Shaping a minibinder against a ribosome hibernation promoting factor

The starting design was a 76-residue minibinder set against the ribosome hibernation promoting factor of Verrucomicrobiota, possibly a single domain of that protein. All structures here were predicted, and every change in binding was computed from them rather than measured.

Target sequence: MKLILSTHNVTLTKAIEEHIVAKIEKLEHFDQRVVDARVTLEHDHTRVPEKQFSCSMRLGVRGPDLFAKDIESDLYAAIDAVTKKIEQQIRKRHNKFKTTKHKVASKLKTARRAKDASEE

Starting binder sequence: NPADEARDRRARREARRLRRHVRRVRRGADVPGNLRAILPIVREMAATGQFPSLRIWRIYLAGWSVLEEAGIDVNV

Co-folded model of the target and the binder:
């Protein structure tokens, strides 16, 4: 998984990067086919205190990319909220894939059963 | 893409060098010399913000850790 971290008006610390790495590792455990991740952190001091920090994340996965953005009063809160939004999208995609797989498997079983009956 | 592949090869090479220096610092072998070697690698990786893998990102953060323990500021 290739990783790109970009910042706008944010001074990175080791603690911030460790937090991001831990969140991305968690997401990789949910979906082993993540190809890349792009994380962008921004600080806009011209906004009200509650909306000064933003995080956006784009995951390259099988199918369309997953994307989330969140704005909070704290950078760690923005990272956590974006991670949650991405997790929800992964779960939704897995549930959709699982339902499709069940539908295909059920269809194959029905066709196989019909074939077996015709042989009897 | 040739440019992306060249960048990834450089990052992997730098990560292998960094890992060796970090290991030597952890063992107490030539700590000043190995810290001098670690600093420019960590600063370059921080400036690019691009990592071919999570493992390489963690090696870079391990390098940052040994610099911080020695009182060396990566961002200065």
């Amino acid at each position: 998984m290739k990783l790109i971290l970009s910042t706008h008006n944010v001074t990175l610390t080791k603690a911030i990067e460790e937090h991001i790495v831990a969140k991305i590792e968690k997401l990789e455990h949910f979906d082993q086919r993540v190809v890349d991740a792009r994380v962008t952190l921004e600080h806009d001091h011209t906004r009200v205190p509650e909306k000064q920090f933003s995080c956006s994340m784009r995951l390259g996965v099988r199918g369309p990319d997953l994307f989330a953005k969140d704005i909070e009063s704290d950078l760690y809160a923005a990272i956590d909220a974006v991670t949650k939004k991405i997790e929800q999208q992964i779960r939704k995609r897995h549930n959709k894939f699982k339902t499709t797989k069940h539908k295909v498997a059920s269809k194959l079983k029905t066709a196989r059963r019909a074939k077996d009956a015709s042989e009897e | 893409n040739p440019a992306d592949e060249a960048r990834d090869r450089r990052a992997r090479r730098e990560a292998r060098r960094l890992r060796r220096h970090v290991r030597r610092v952890r063992r107490g072998a030539d700590v000043p010399g190995n810290l001098r070697a670690i600093l420019p690698i960590v600063r370059e990786m921080a400036a690019t913000g691009q990592f071919p893998s999570l493992r390489i990102w963690r090696i870079y953060l391990a390098g940052w850790s040994v610099l911080e323990e020695a009182g060396i500021d990566v961002n200065v």

The binder held on with a loop and a helix. The loop ran beside a target strand, where binder Gly49 and Phe51 formed backbone hydrogen bonds with target Leu5 and Leu3, respectively, and binder Gln50 rested on target Ile4. The binder's third helix laid Leu54 and Trp57 across hydrophobic residues of that strand and a target helix. It continued along the target helix with Tyr60, Leu61, Trp64 and Ser65, flanked by salt bridges from binder Arg58 to target Glu25 and from binder Glu68 to target Lys14.

Each trial was built on and compared with the best design so far, called the template, which changed only when a variant scored above it.

Trial 1. Ser53→Ala/Leu61→Ala was predicted to diminish binding greatly. Binder Ser53, in the loop, had only grazed the target, whereas Leu61 had lain against target Glu17 and Glu18. Alanine at 61 merely brushed target Lys14, the pose shifted, and binder Leu54 and Trp57 lost some hydrophobic contacts. Shortening the leucine was the likelier cause, although the replacements were not tested separately.

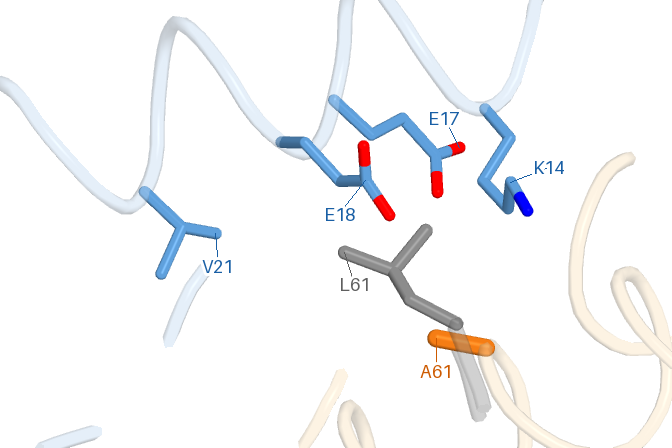
Leu61→Ala beside target Lys14, Glu17, Glu18 and Val21, with the old side chain gray, the new one orange and target residues blue. Each close-up shows one of several predicted models, with close polar atoms joined by dashes; the discussion ignores those that don't recur across predictions.

Trial 2. Leu61→Lys scored far below the template. A positive charge might seem suited to target Glu17 and Glu18, yet the variant could not be placed reliably on the target. The leucine had probably been fitting against the nonpolar stems of those glutamates, a role poorly filled by a flexible, charged side chain.

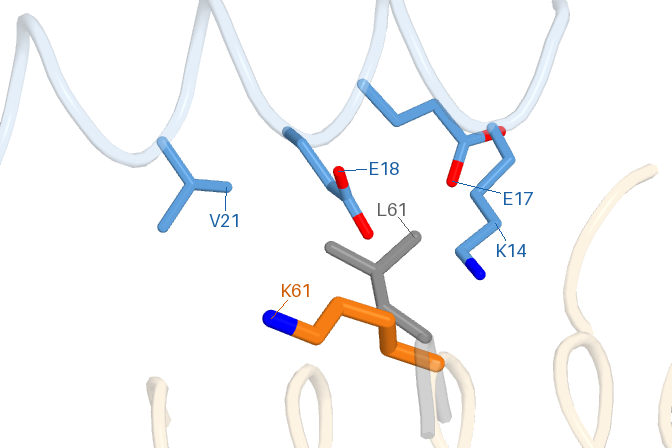
Leu61→Lys with target Lys14, Glu17, Glu18 and Val21.

Trial 3. With Gly49→Ile/Gln50→Leu, predicted binding was weaker. In the binder's loop, Ile49 kept the backbone bond to target Leu5 and added packing against it, while Leu50 reached target Lys2 as well as Ile4. However, binder Tyr60 lost its hold on target Glu17, and binder Trp57 traded packing on target Ile24 for Glu17. The disturbance along the helix may have outweighed the loop's gains.

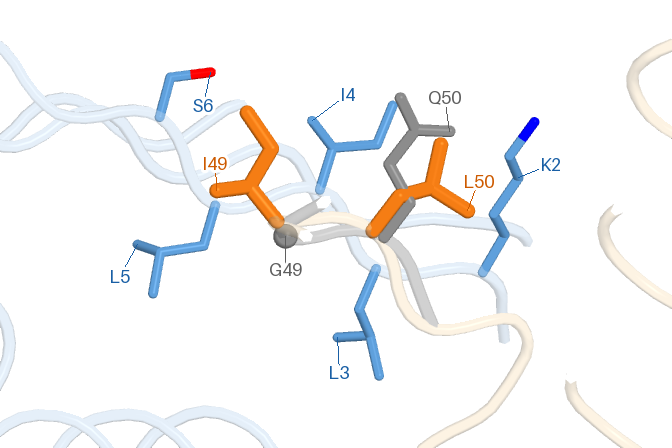
Gly49→Ile/Gln50→Leu along target residues Lys2 to Ser6.

Trial 4. Trp57→Leu/Leu61→Gln was predicted to be strongly deleterious. The binder's tryptophan had spanned target Leu3, Leu5, Ile20, Val21 and Ile24 and hydrogen-bonded to Glu17. With it shortened and position 61 made polar, no dependable pose emerged. Loss of hydrophobic surface on the third helix was a plausible reason, but neither replacement could be blamed individually.

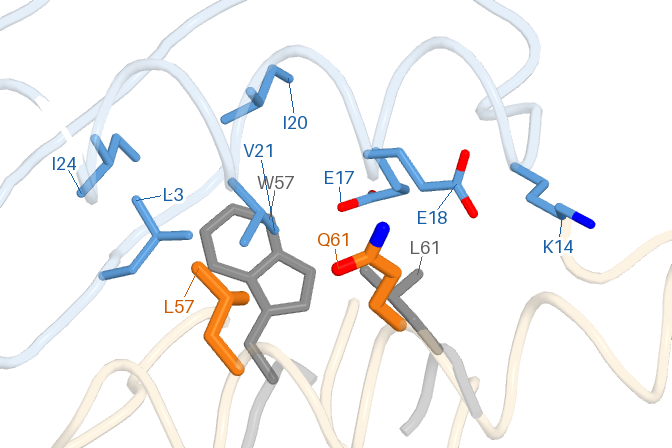
Trp57→Leu/Leu61→Gln among target Leu3, Glu17, Glu18, Ile20, Val21 and Ile24.

Trial 5. Arg58→Glu gave much weaker predicted binding. The binder's arginine had leaned on target Val21 and paired with target Glu25, and the variant's placement was uncertain. Reversing the charge presumably turned that attraction into repulsion.

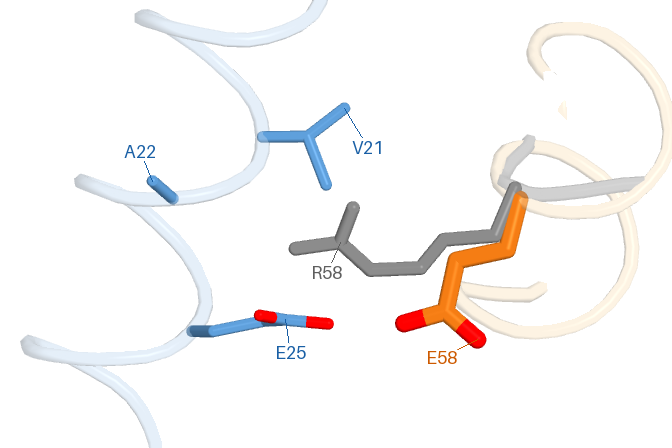
Arg58→Glu, overlaid on the template's pose, near target Val21, Ala22 and Glu25.

Trial 6. Phe51→Met was predicted to boost binding and entered the template. Methionine kept the loop's backbone bond to target Leu3 but gave up the ring's packing there. Binder Trp57 switched its hydrogen bond from target Glu17 to the backbone of target Leu3, leaving target Ile20 and Ile24. A slimmer neighbour may have let the tryptophan settle more favorably against the strand.

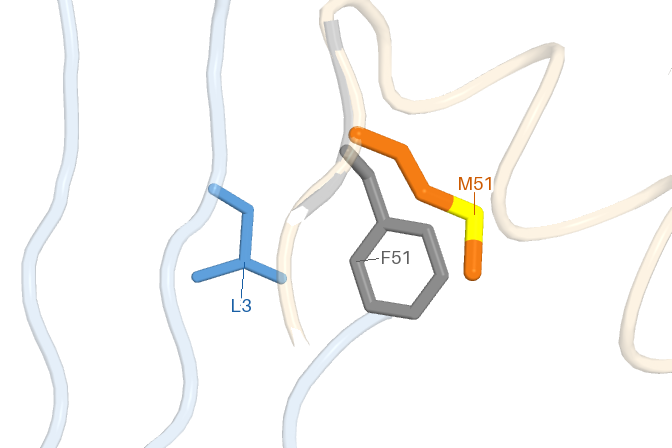
Phe51→Met next to target Leu3.

Trial 7. Asp4→Glu/Met51→Phe scored below the new template. On the binder's first helix, the longer Glu4 turned a faint contact with target Lys2 into a salt bridge. With phenylalanine restored, binder Trp57 returned to its earlier contacts and lost its bond to the target Leu3 backbone, and binder Leu61 came off target Val21. This agreed with the preference seen in trial 6, which the added salt bridge apparently could not offset.

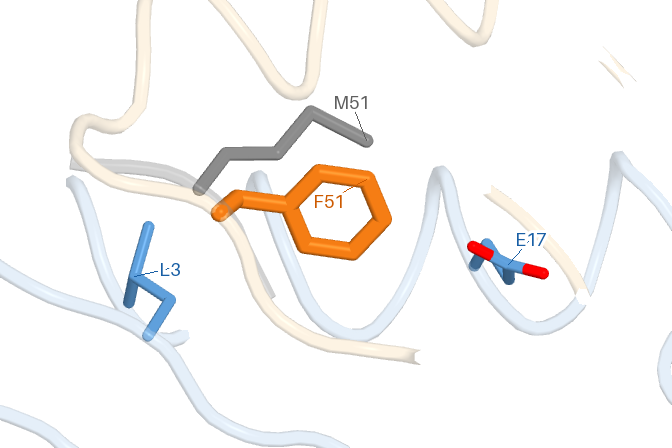
Met51→Phe with target Leu3 and Glu17.

Trial 8. Gln50→Leu/Pro52→Tyr was predicted to diminish binding sharply. Position 50 lost its contact with target Ile4. Binder Tyr52 took over the backbone bond to target Leu3 from Met51, and the bond between binder Gly49 and target Leu5 disappeared. The proline had hardly met the target, but its rigidity may have kept the loop aligned with the strand.

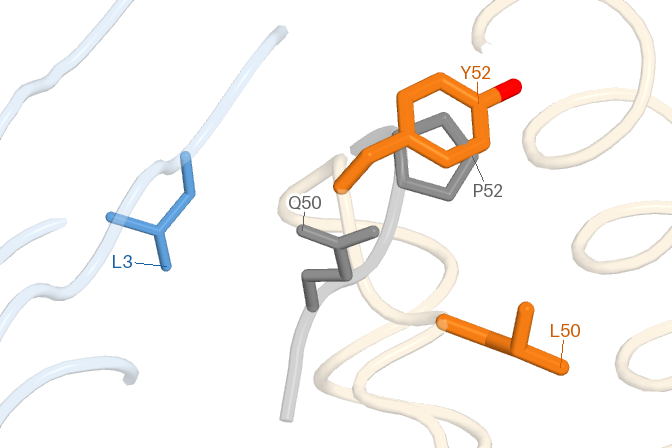
Gln50→Leu/Pro52→Tyr near target Leu3, with the old binder superimposed on the new pose.

Trial 9. Arg7→Val/Trp57→Ala was predicted to be neutral and was not kept. Position 7, on the binder's first helix, had no lasting target contact in either form. Ala57 retained packing on target Val21 but lost the tryptophan's contacts with target Leu3 and Leu5, and binder Tyr60 lost its hydrogen bond to target Glu17. New contacts may have compensated: binder Met51 met target Leu3, binder Trp64 met target Leu12, and binder Arg58 formed a salt bridge with target Glu18.

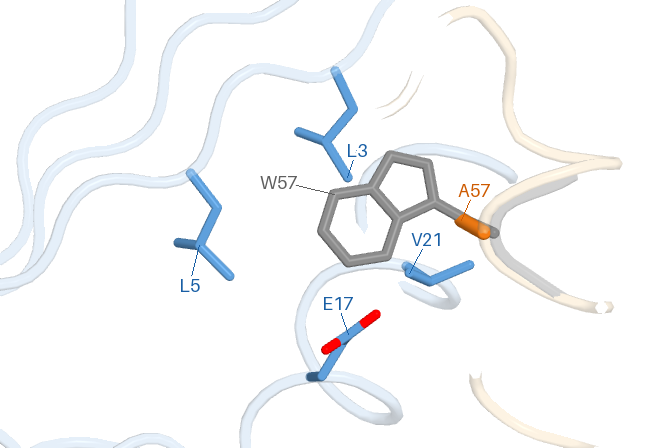
Trp57→Ala facing target Leu3, Leu5, Glu17 and Val21.

Trial 10. Leu54→Arg/Arg58→Lys scored far below the template. Binder Leu54 had nestled among target Met1, Leu3, Ile24 and Glu25, and the variant had no trustworthy pose. A charge in that largely hydrophobic site was probably costly, though lysine may also have failed to reproduce the arginine's contacts with target Val21 and Glu25.

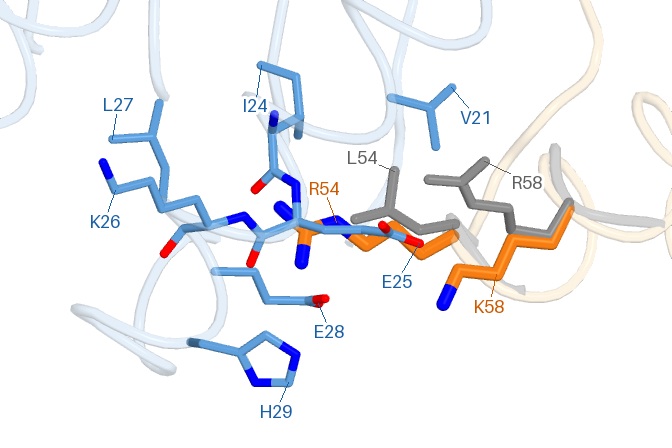
Leu54→Arg/Arg58→Lys, overlaid on the template's pose, by target Val21, Ile24, Glu25 and Glu28.

Trial 11. Leu61→Ile was predicted to be highly deleterious. Isoleucine still lay against target Glu17 and Glu18 but touched Lys14 instead of Val21, and binder Glu68 stopped packing against that lysine. These modest changes did not fully explain so large a loss. Since the two side chains are isomers, the site seemed to depend on shape as well as hydrophobicity.

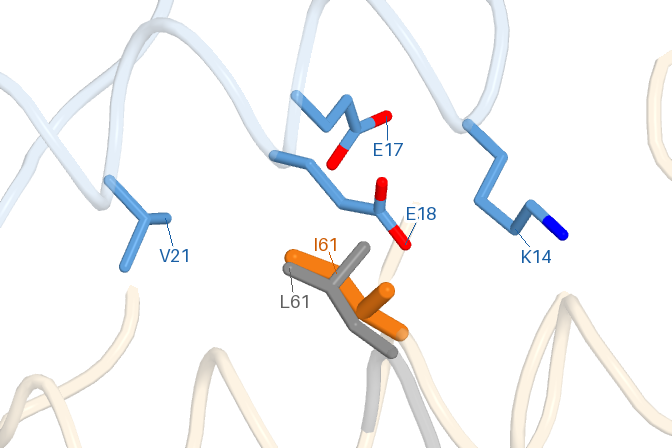
Leu61→Ile amid target Lys14, Glu17, Glu18 and Val21.

Trial 12. After Asp4→Glu/Ala46→Lys, predicted binding was far weaker. Binder Glu4 made no persistent contact this time. Lys46, on the binder's second helix, formed a salt bridge with target Glu17, which alanine had not reached. Meanwhile the loop lost its backbone bonds to target Leu3 and Leu5, suggesting that the new charge pair was a poor exchange for strand pairing.

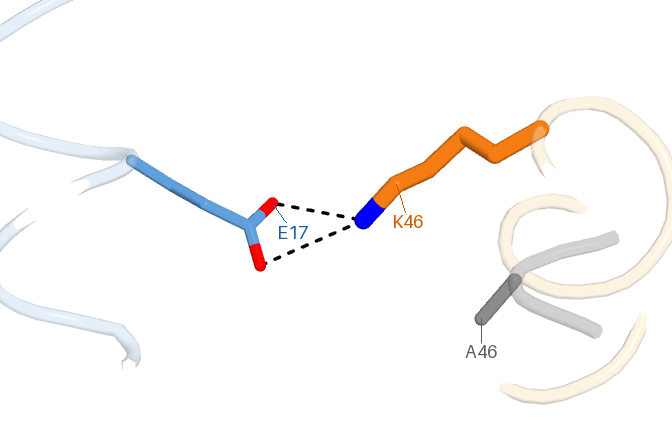
Ala46→Lys and target Glu17, with the old binder superimposed on the new pose.

Trial 13. Pro52→Lys/Ser53→Ala was predicted to diminish binding severely. Both binder residues had only skimmed the target's amino terminus, so their contacts did not explain why the variant lacked a reliable pose. They may instead have shaped the turn into the third helix, since proline restricts the backbone and serine often caps a helix.

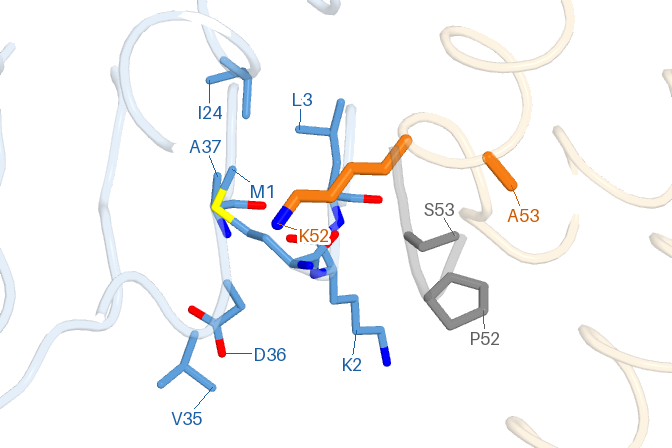
Pro52→Lys/Ser53→Ala, overlaid on the template's pose, near target Met1, Lys2 and Leu3.

Trial 14. Arg58→Glu/Trp64→Phe scored below the template. The binder adopted a different pose, with Glu58 against target Lys96 rather than Val21 and Glu25. Phe64 kept no regular contact, whereas the tryptophan had covered target Thr13 and Lys14. Repulsion from target Glu25 may again have contributed, but the smaller ring's effect was not isolated.

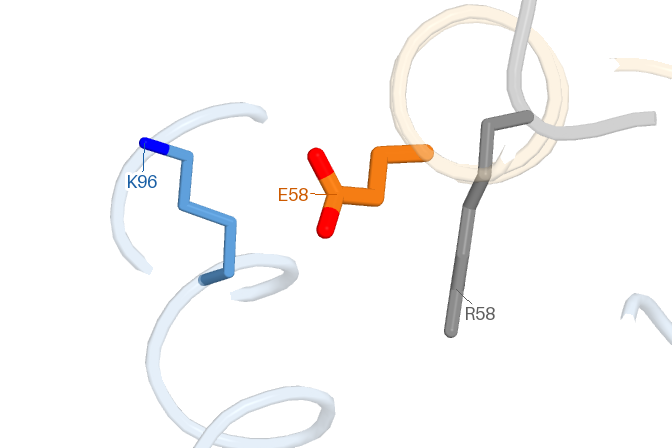
Arg58→Glu and target Lys96, with the old binder superimposed on the new pose.

Trial 15. Gly49→Leu/Met51→Leu was predicted to be beneficial, and both replacements were carried forward. The loop preserved its backbone bonds to the target strand, and Leu49 added packing against target Leu5 and Leu12 where glycine had offered no side chain. Covering that hydrophobic patch was a plausible source of the gain, although Leu51 may have shared in it.

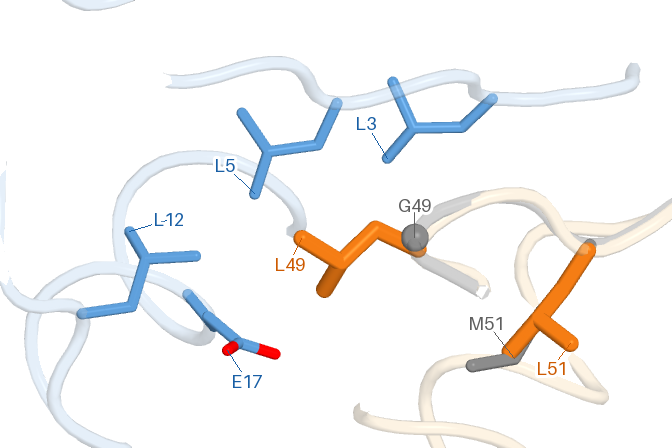
Gly49→Leu/Met51→Leu with target Leu3, Leu5, Leu12 and Glu17.

Trial 16. Glu68→Asp left predicted binding about the same, so the template stood. The shorter acid on the binder's third helix kept the salt bridge with target Lys14 but no longer packed against it. Charge appeared to matter more than length here.

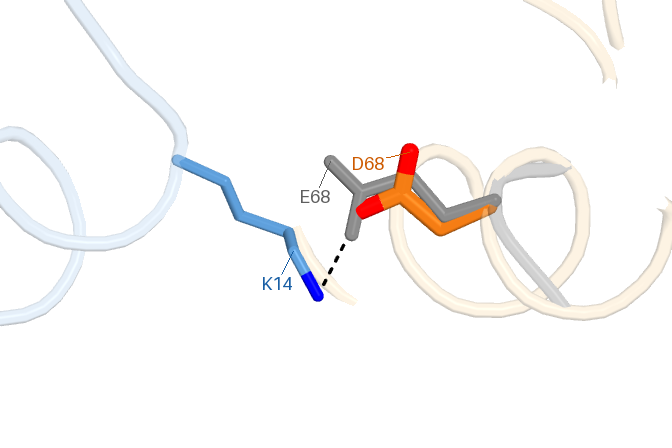
Glu68→Asp and target Lys14, with the old binder superimposed on the new pose.

Trial 17. Trp57→Tyr/Glu68→Gln scored far below the template. Tyrosine still touched target Leu3 and Val21, but left Leu5 and hydrogen-bonded to Glu17 instead of the Leu3 backbone. Uncharged Gln68 lost the salt bridge to target Lys14, and another between binder Asp8 and target Lys2 also vanished. Given the tolerance of alanine at 57 in trial 9, the lost charge pairs were reasonable suspects, though tyrosine could have carried its own cost.

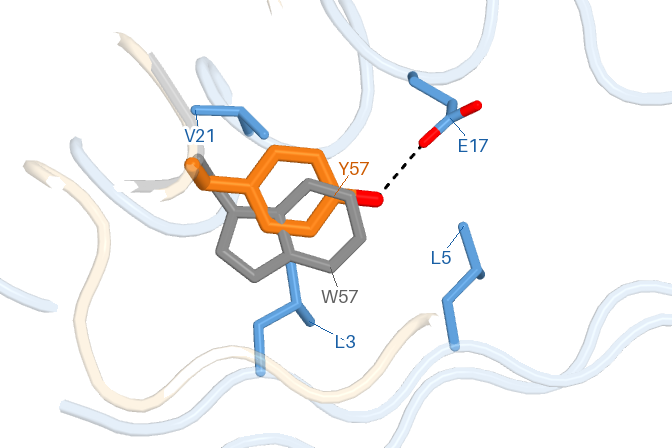
Trp57→Tyr facing target Leu3, Leu5, Glu17 and Val21.

Trial 18. With Ala46→Arg/Leu49→Tyr, predicted binding was stronger, and the variant became the template. Binder Arg46 gained a salt bridge to target Glu17, while Tyr49 lay against and hydrogen-bonded to the same glutamate. The tyrosine gave up target Leu12 but kept both the packing and the backbone bond with target Leu5. Unlike in trial 12, a positive charge at 46 arrived with strand pairing intact, which may explain the difference, though neither replacement was tested alone.

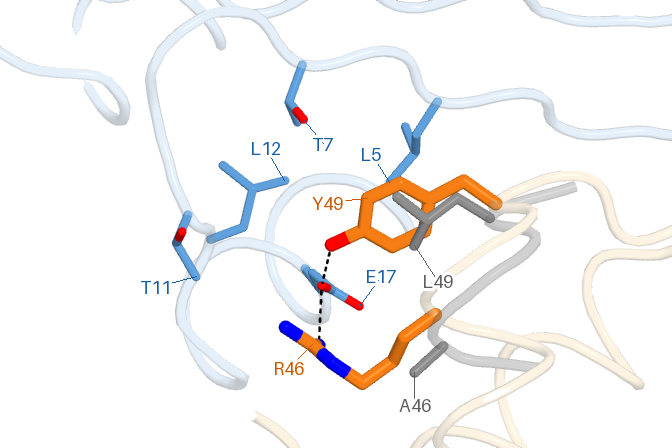
Ala46→Arg/Leu49→Tyr with target Leu5, Thr7, Thr11, Leu12 and Glu17.

The design from trial 18 was the best overall, scoring far above the start with a confidently predicted interface. Its net replacements were Ala46→Arg/Gly49→Tyr/Phe51→Leu.

Final binder sequence: NPADEARDRRARREARRLRRHVRRVRRGADVPGNLRAILPIVREMRATYQLPSLRIWRIYLAGWSVLEEAGIDVNV

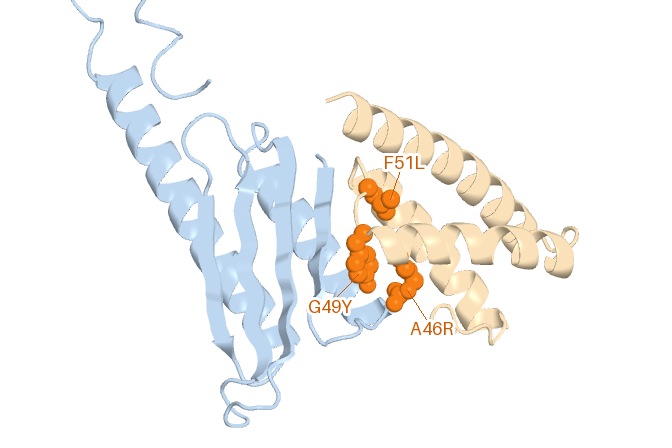
The whole final complex, with the target pale blue, the binder pale orange and side chains that differ from the start as orange spheres.

The predictions favored a binder whose loop paired through the backbone at positions 49 and 51 with target Leu5 and Leu3. Methionine was preferred to phenylalanine at 51, and leucine served well there alongside leucine at 49. Better still was Tyr49 together with Arg46, both engaging target Glu17. On the binder's third helix, the favored pattern was hydrophobic Leu54, Arg58 opposite target Glu25, leucine specifically at 61, and an acid of either length at 68 opposite target Lys14. Binder Trp57, Tyr60 and Trp64 supplied aromatic packing, although Trp57 was dispensable in one paired trial.

The predictions argued against an acid at binder position 58 and against lysine or even isoleucine at 61. Less directly, paired replacements warned against a charge at 54, removing the charge at 68, or replacing Pro52. Added contacts generally failed to help when they came at the expense of the loop's backbone pairing.